Refining a nanobody against a bacterial antitoxin

The starting design is a nanobody modelled on the antidote component of a bacterial toxin-antitoxin system. All structures and binding outcomes here are computed, not measured.

Target sequence: MTDWQDRISIDPNVCHGRPCIKGTRIWVSLIVDNLAEGISEQELLAAYPQLTIEDIRAALAYAAEMTRERIIPIPAKATGA

Starting design: QVQLVESGGGLVQAGGSLRLSCAASESILYLFSVGWFRQAPGPEREFVATIRILGGRTYYRNSVKGRFTISRDNAKNTVYLQMNNMKPEDTAVYYCAATNTSRYDDPAAYVYWGQGTQVTVSS

Predicted structure:
């Protein structure tokens, strides 16, 4: 059993069935997107007092597992044209 | 479920200014981005501006850069669009919208929408 399985919930009545930190309405994608924008773990913990550092790490572990399950194609970008 | 309500629309002379507000029914901290789209006569909603709620990074349509400023007040659950040096081509219904995805300029990525507010720029 992986550490993230105890911290992530997928419940149709919470977060519209999207992965969330268990016991909260905080989407896994919200955590990951903010980290990708350069928000620190410390800033996330300050903004969302219901989170622990272990919850943030669980969100990252869940996202890593998703990348092993699915490949999203990278579109060719029409730069300047 | 968050509800978004726009205000501040109206009639303005070319070169004038107008400030739009988008009030959210609950905390915007649980949203990744809030932005503005507009629809002139025609089928499509056009991206105007978006702000990342937590980090504050902003994105603008090229035609409004330097004239429009998007901002947010997280304590008031409100996002603003300050529109300066307005032009007749800015005339449209302006919509506030929110998304929990990283796409910022595609209206299909936005899941919560306000009712729209009319902005008219006269010559």
């Amino acid at each position: 059993m992986t550490d993230w399985q105890d911290r992530i919930s997928i419940d149709p009545n919470v977060c519209h069935g999207r992965p969330c930190i268990k016991g909260t309405r905080i989407w896994v994608s919200l955590i990951v997107d903010n980290l990708a924008e350069g928000i620190s773990e410390q800033e996330l913990l300050a903004a969302y007092p219901q989170l622990t550092i272990e919850d943030i790490r669980a969100a990252l572990a869940y996202a890593a597992e998703m990348t092993r399950e699915r490949i999203i194609p990278i579109p060719a970008k029409a730069t300047g044209a | 479920q968050v509800q978004l309500v726009e205000s501040g629309g109206g009639l303005v002379q070319a070169g004038g200014s107008l400030r739009l507000s988008c009030a959210a029914s609950e905390s915007i901290l649980y949203l990744f981005s809030v932005g503005w789209f507009r629809q002139a006569p025609g089928p499509e909603r056009e991206f105007v501006a978006t702000i990342r709620i937590l980090g504050g990074r902003t994105y603008y349509r090229n035609s409004v850069k330097g004239r429009f400023t998007i901002s947010r007040d997280n304590a008031k659950n409100t996002v603003y669009l300050q529109m300066n040096n307005m032009k007749p081509e800015d005339t449209a219904v302006y919509y506030c919208a929110a998304t929990n995805t990283s796409r910022y300029d595609d209206p299909a990525a936005y899941v919560y929408w306000g009712q729209g507010t009319q902005v008219t720029v006269s010559s």

Residues are numbered sequentially, not by an antibody scheme. In the binder's CDR1 loop, E26 forms a salt bridge with target R25, and L29 makes a backbone hydrogen bond to target Y48. Binder Y30 rests on target I26 and Y48 and hydrogen-bonds to Q50, while binder F32 covers target L30, D33, N34 and E37 along a helix. In CDR2, R52 forms a salt bridge with target E37, and L54 lies against target N34, I39 and A47. In CDR3, N100 meets target W27.

Each candidate makes swaps in the binder and is compared with the incumbent, the best design so far.

Problem: Do F32→R, L54→W, Y59→H and N100→Y together help or harm binding?

Solution: They harm it badly, by prediction. Phenylalanine on the target helix gives way to a charged side chain, and two other contact residues grow bulkier. No reliable pose emerges, so no single swap can be blamed. The incumbent stays.

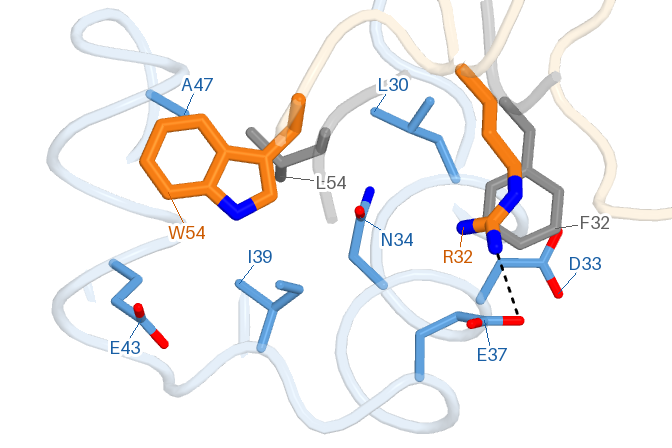
L54→W and F32→R, old side chains gray and new ones orange, with target residues including L30, N34 and I39 in blue. Only one of the repeated predictions is pictured each time, with dashes for its possible hydrogen bonds; the description keeps to bonds found in a majority of the models.

Problem: Do L29→T, F32→Y, R57→Q and Y59→R favour binding or disfavour it?

Solution: They are predicted to disfavour it and are dropped. Binder Y32 keeps target L30 and N34 but loses D33 and E37. The hydrogen bond from position 29 disappears, though binder L31 now bonds to target Y48, and binder Y30 switches from target Q50 to R25. Thinner coverage of the helix may outweigh the new contacts.

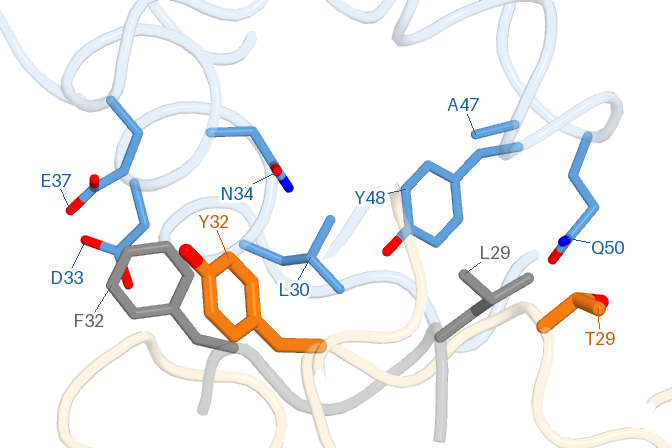
F32→Y and L29→T with target L30, N34 and Y48.

Problem: Gain, loss or no change from L29→M with Y59→R?

Solution: A predicted loss, so neither is kept. Methionine preserves the backbone bond to target Y48, while position 59 loses its light touch on target E37. New links from binder R57, N100 and Y112 to target E37, S29 and H16, respectively, leave the decline unexplained.

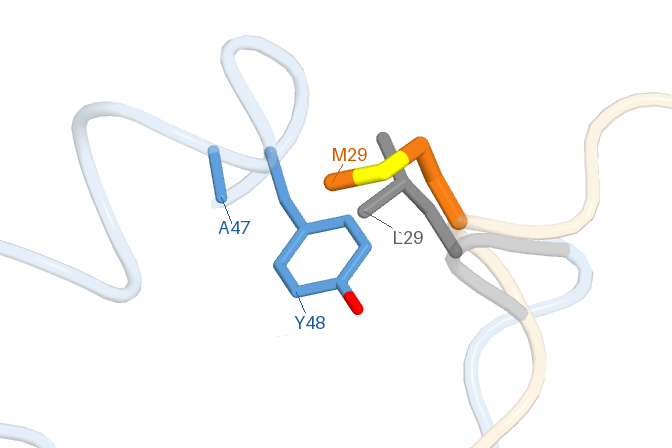
L29→M with target A47 and Y48.

Problem: Does Y59→R alone help or harm?

Solution: It harms modelled binding and is discarded. Tyrosine grazes target E37, whereas arginine finds no lasting partner, although binder R57 gains a salt bridge to E37. Another positive charge near binder R52 and R57 may be more than one glutamate can reward.

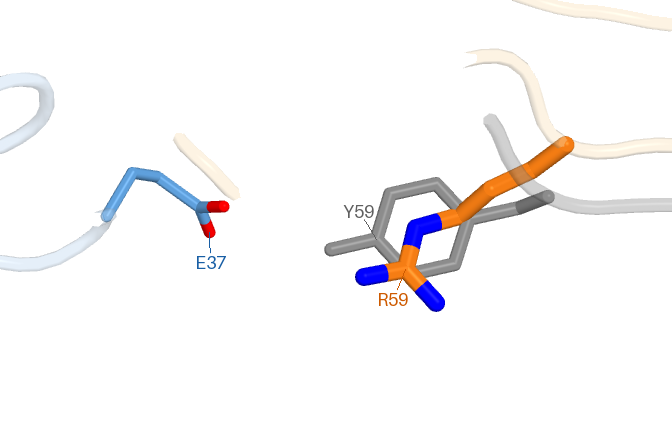
Y59→R with target E37.

Problem: Does R52→K favour binding or disfavour it?

Solution: It disfavours it in the prediction, and arginine stays. Arginine both lies against target E37 and pairs with its charge, while the lysine candidate cannot be placed with confidence. Charge alone seems insufficient, perhaps because lysine lacks arginine's broad, flat hydrogen-bonding tip.

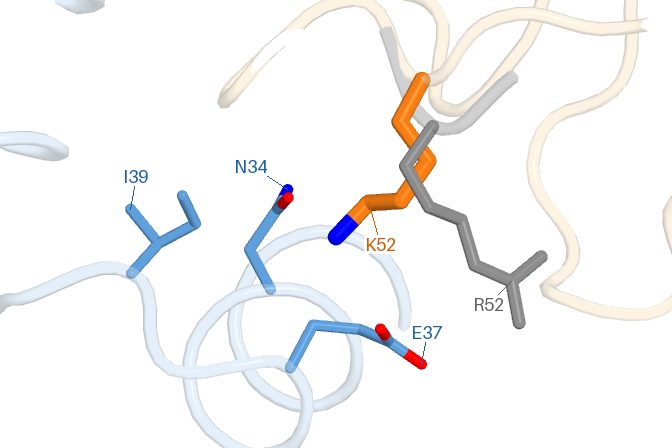
R52→K with target N34, E37 and I39.

Problem: Gain, loss or no change from R57→E?

Solution: A computed loss, leaving the incumbent in place. Binder R57 only brushes target E37, but reversing its charge could set two acids against each other. Without a dependable pose, that repulsion remains an inference.

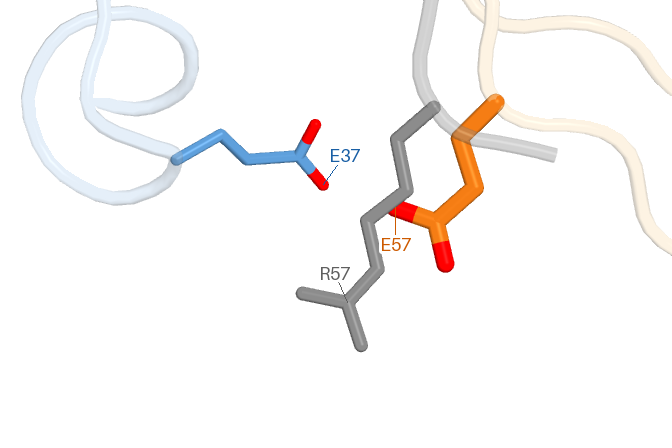
R57→E with target E37.

Problem: Put plainly, do T101→S and V111→L help or harm?

Solution: They help predicted binding, and this candidate becomes the incumbent. Valine has no steady contact, but the longer leucine reaches target W27, whose ring suits a nonpolar neighbour. Serine gives up a faint contact with target D33. The leucine is the likelier contributor, though neither swap is tested alone.

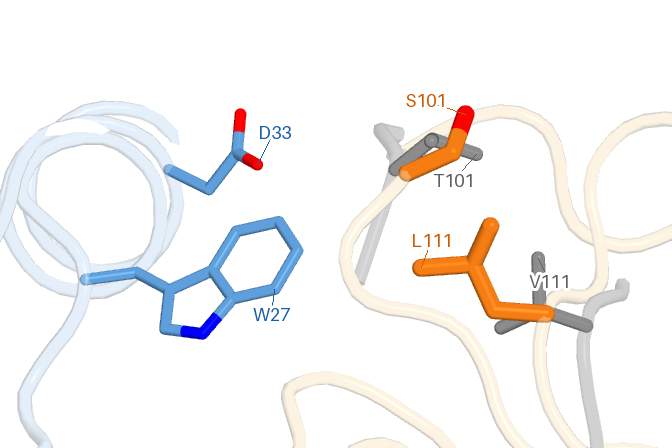
V111→L and T101→S with target W27 and D33.

Problem: Do F32→L and L54→F favour binding or disfavour it?

Solution: They disfavour it, as modelled, and are set aside. Binder F54 adds target I39 and L44 to the incumbent's contacts there, but the smaller L32 loses target N34 and E37. Extra packing in one place apparently fails to repay a loss along the helix, though the two effects cannot be separated.

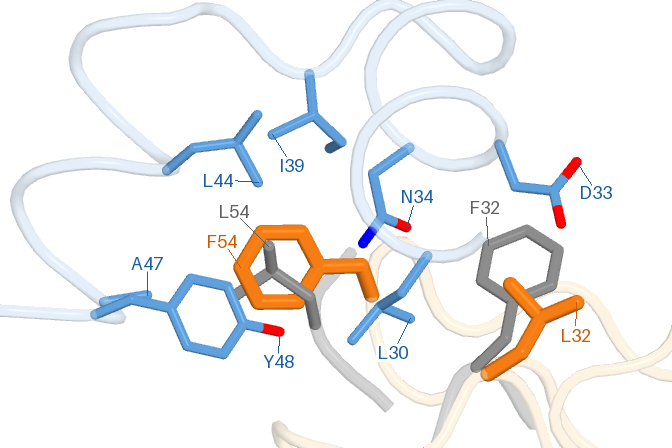
L54→F and F32→L with target L30, N34, I39 and L44.

Problem: Gain, loss or no change from S102→T?

Solution: A predicted gain, and the swap joins the incumbent. Threonine adds a methyl group to this CDR3 position, yet it only skims target D33, as serine does. The contacts do not explain the improvement.

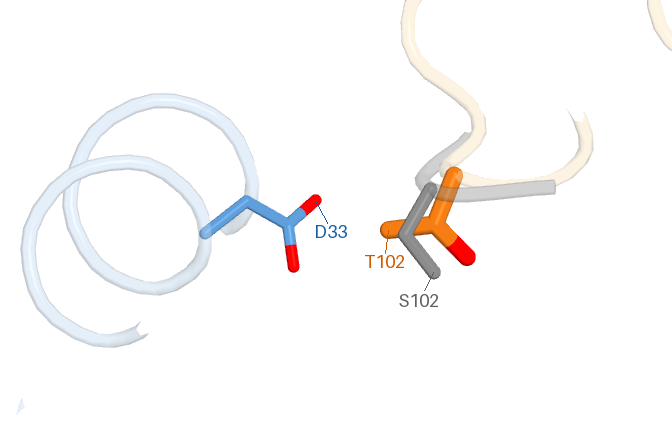
S102→T with target D33.

Problem: Do L31→E, L54→Y, Y59→F and N100→F help or harm?

Solution: They harm computed binding severely, and none is kept. A charge appears near nonpolar target L30, and large rings replace the binder residues lying against target I39 and W27. Crowding or a buried charge could be responsible, but there is no trustworthy pose to consult.

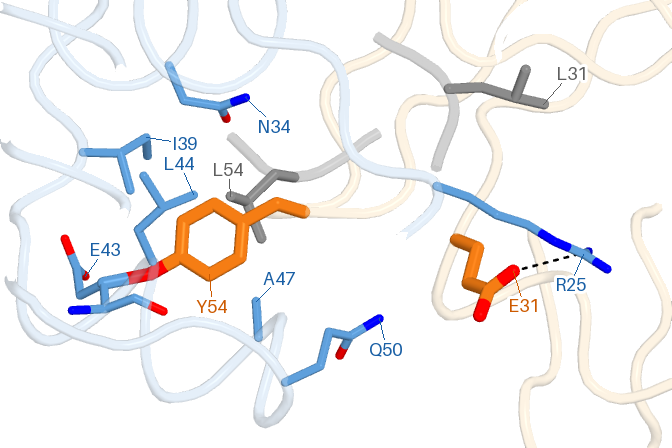
L54→Y and L31→E with target R25, N34, I39 and A47.

Problem: Do L29→I and T102→I favour binding or disfavour it?

Solution: They are expected to disfavour it, so the incumbent holds. Binder I29 keeps the backbone bond to target Y48 and adds packing there, while I102 still only grazes target D33. Losing threonine's hydroxyl might matter, but the contacts reveal no clear cause.

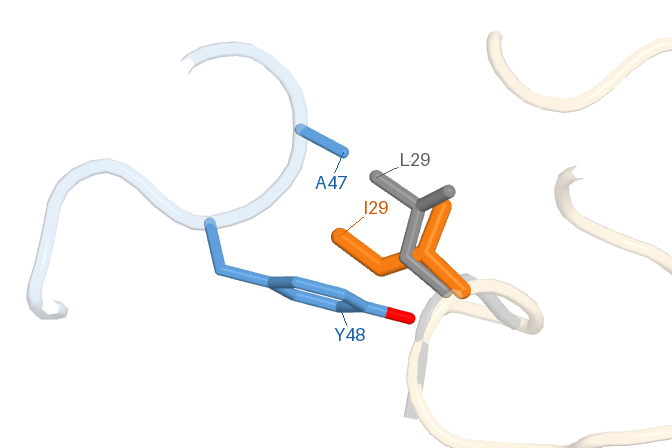
L29→I with target A47 and Y48.

Problem: Gain, loss or no change from L29→P with Y30→K?

Solution: A large predicted loss, and both are dropped. Proline restricts the backbone and may disrupt the bond to target Y48, while lysine replaces a ring with a positive charge beside target R25. The pose is too uncertain to confirm either explanation.

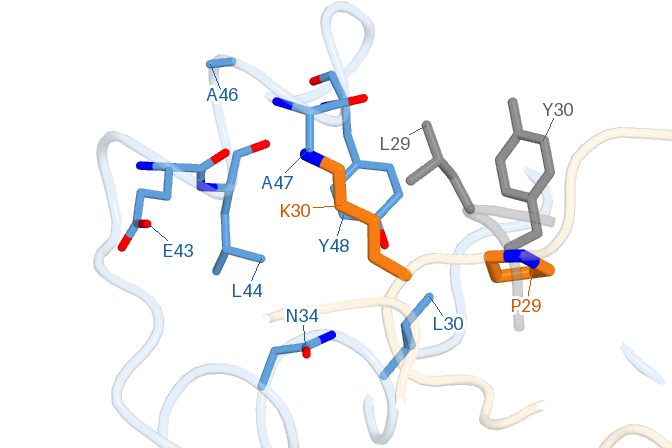
Y30→K and L29→P overlaid on the incumbent's pose, with target L30, A47 and Y48.

Problem: Does Y30→F help or harm?

Solution: Neither, really: predicted binding is about the same, and the incumbent keeps tyrosine. Phenylalanine still rests on target R25 and I26 but cannot hydrogen-bond to Q50. This suggests that the hydroxyl is dispensable.

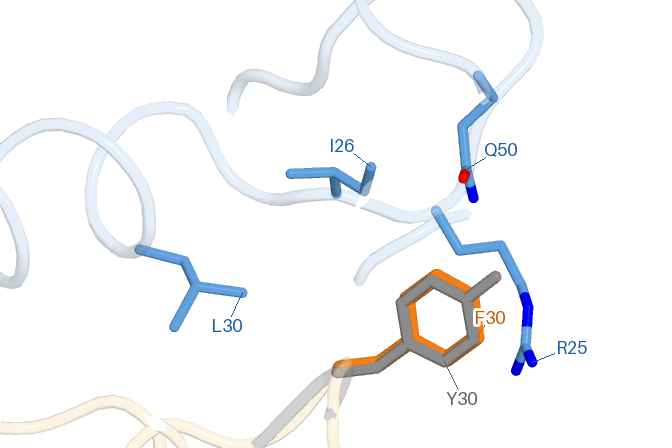
Y30→F with target R25, I26 and Q50.

Problem: Do Y30→F, L31→F, R103→Y and A109→E favour binding or disfavour it?

Solution: They favour it in the prediction, and all four enter the incumbent. Binder F30 stays on target R25 and I26, and binder L29 gains packing against target Y48. Position 31 still just brushes target L30, and positions 103 and 109 make no lasting contact. Since Y30→F alone changes little, the other swaps probably contribute, perhaps through loop shape or overall charge.

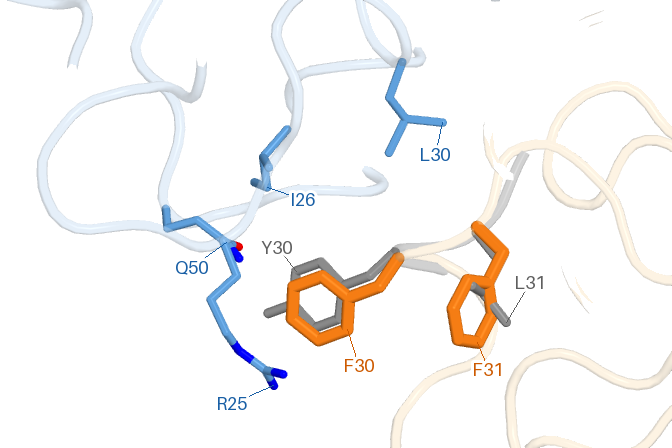
Y30→F and L31→F with target R25, I26 and L30.

Problem: Gain, loss or no change from F32→N?

Solution: A modelled loss, so phenylalanine stays. Its ring spans target L30, D33, N34 and E37, whereas small, polar asparagine hardly reaches L30 and D33. Binder T102 settles against target D33, apparently without making up the difference.

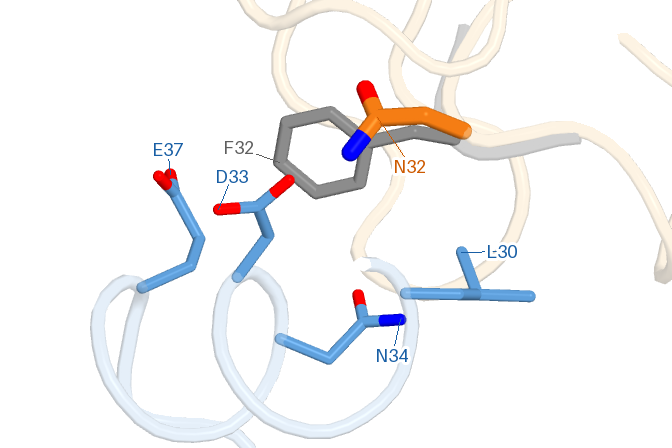
F32→N with target L30, D33, N34 and E37.

Problem: Do F30→H and R52→N help or harm?

Solution: They greatly harm predicted binding and are discarded. Histidine offers a smaller, more polar ring to target R25 and I26, and neutral asparagine cannot form the salt bridge with target E37. With no convincing pose, each swap's share is unknown.

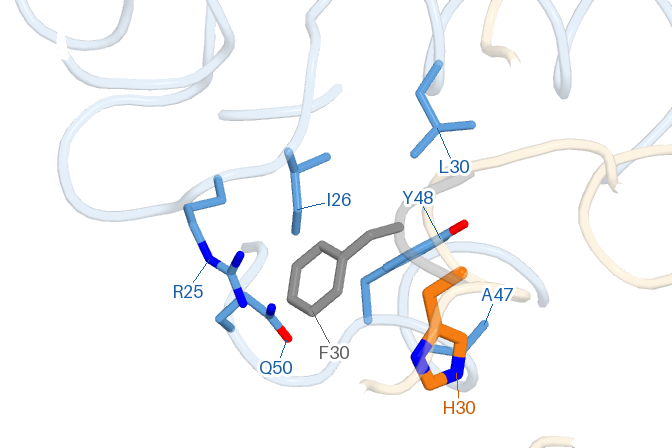
F30→H overlaid on the incumbent's pose, with target R25, I26 and Y48.

Problem: Does R52→I favour binding or disfavour it?

Solution: It disfavours computed binding, and the incumbent stands. Isoleucine still lies against target E37 but forms no salt bridge. Together with the lysine result, this suggests that the position needs both arginine's charge and its shape.

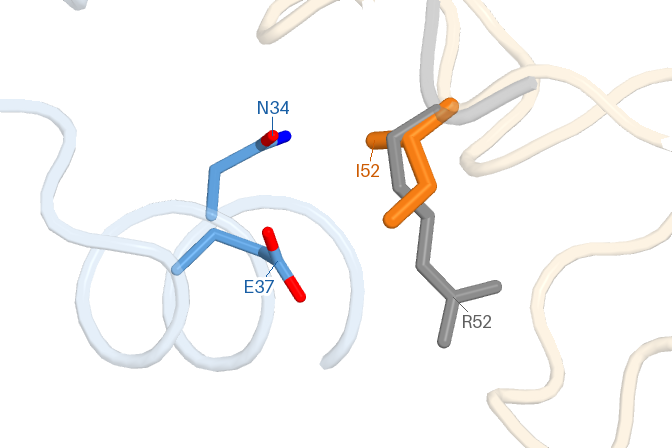
R52→I with target N34 and E37.

The best design overall carries Y30→F, L31→F, T101→S, S102→T, R103→Y, A109→E and V111→L. It is predicted to bind far better than the start, with a confidently modelled interface.

Final design: QVQLVESGGGLVQAGGSLRLSCAASESILFFFSVGWFRQAPGPEREFVATIRILGGRTYYRNSVKGRFTISRDNAKNTVYLQMNNMKPEDTAVYYCAATNSTYYDDPAEYLYWGQGTQVTVSS

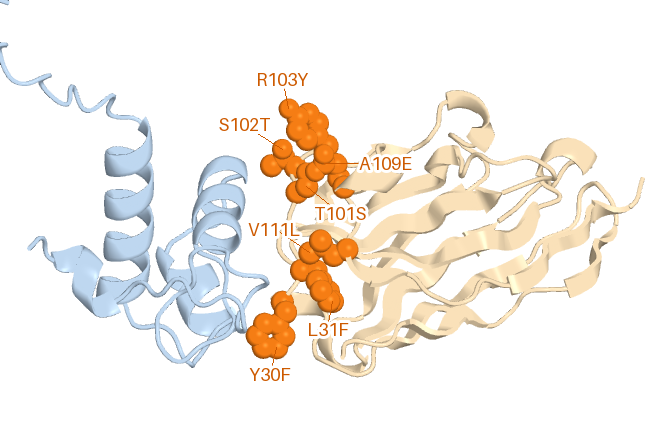
The final complex, with the target pale blue, the binder pale orange and side chains that differ from the start as orange spheres.

For this target, the predictions favour phenylalanine at binder position 32 across the helix, arginine at 52 against target E37, and phenylalanine or tyrosine at 30 on target R25 and I26. They also favour threonine at 102, for unclear reasons, and probably leucine at 111 beside target W27. Binder L29, L54 and N100 pack against target Y48, I39 and W27, respectively, and seem worth keeping, though their replacements appear only in combinations. Binder E26 and Y112 add polar links to target R25 and H16.

The predictions argue against shrinking position 32, replacing R52 even with lysine, placing glutamate at 57 or arginine at 59, and bringing bulk or charge to several contact positions at once.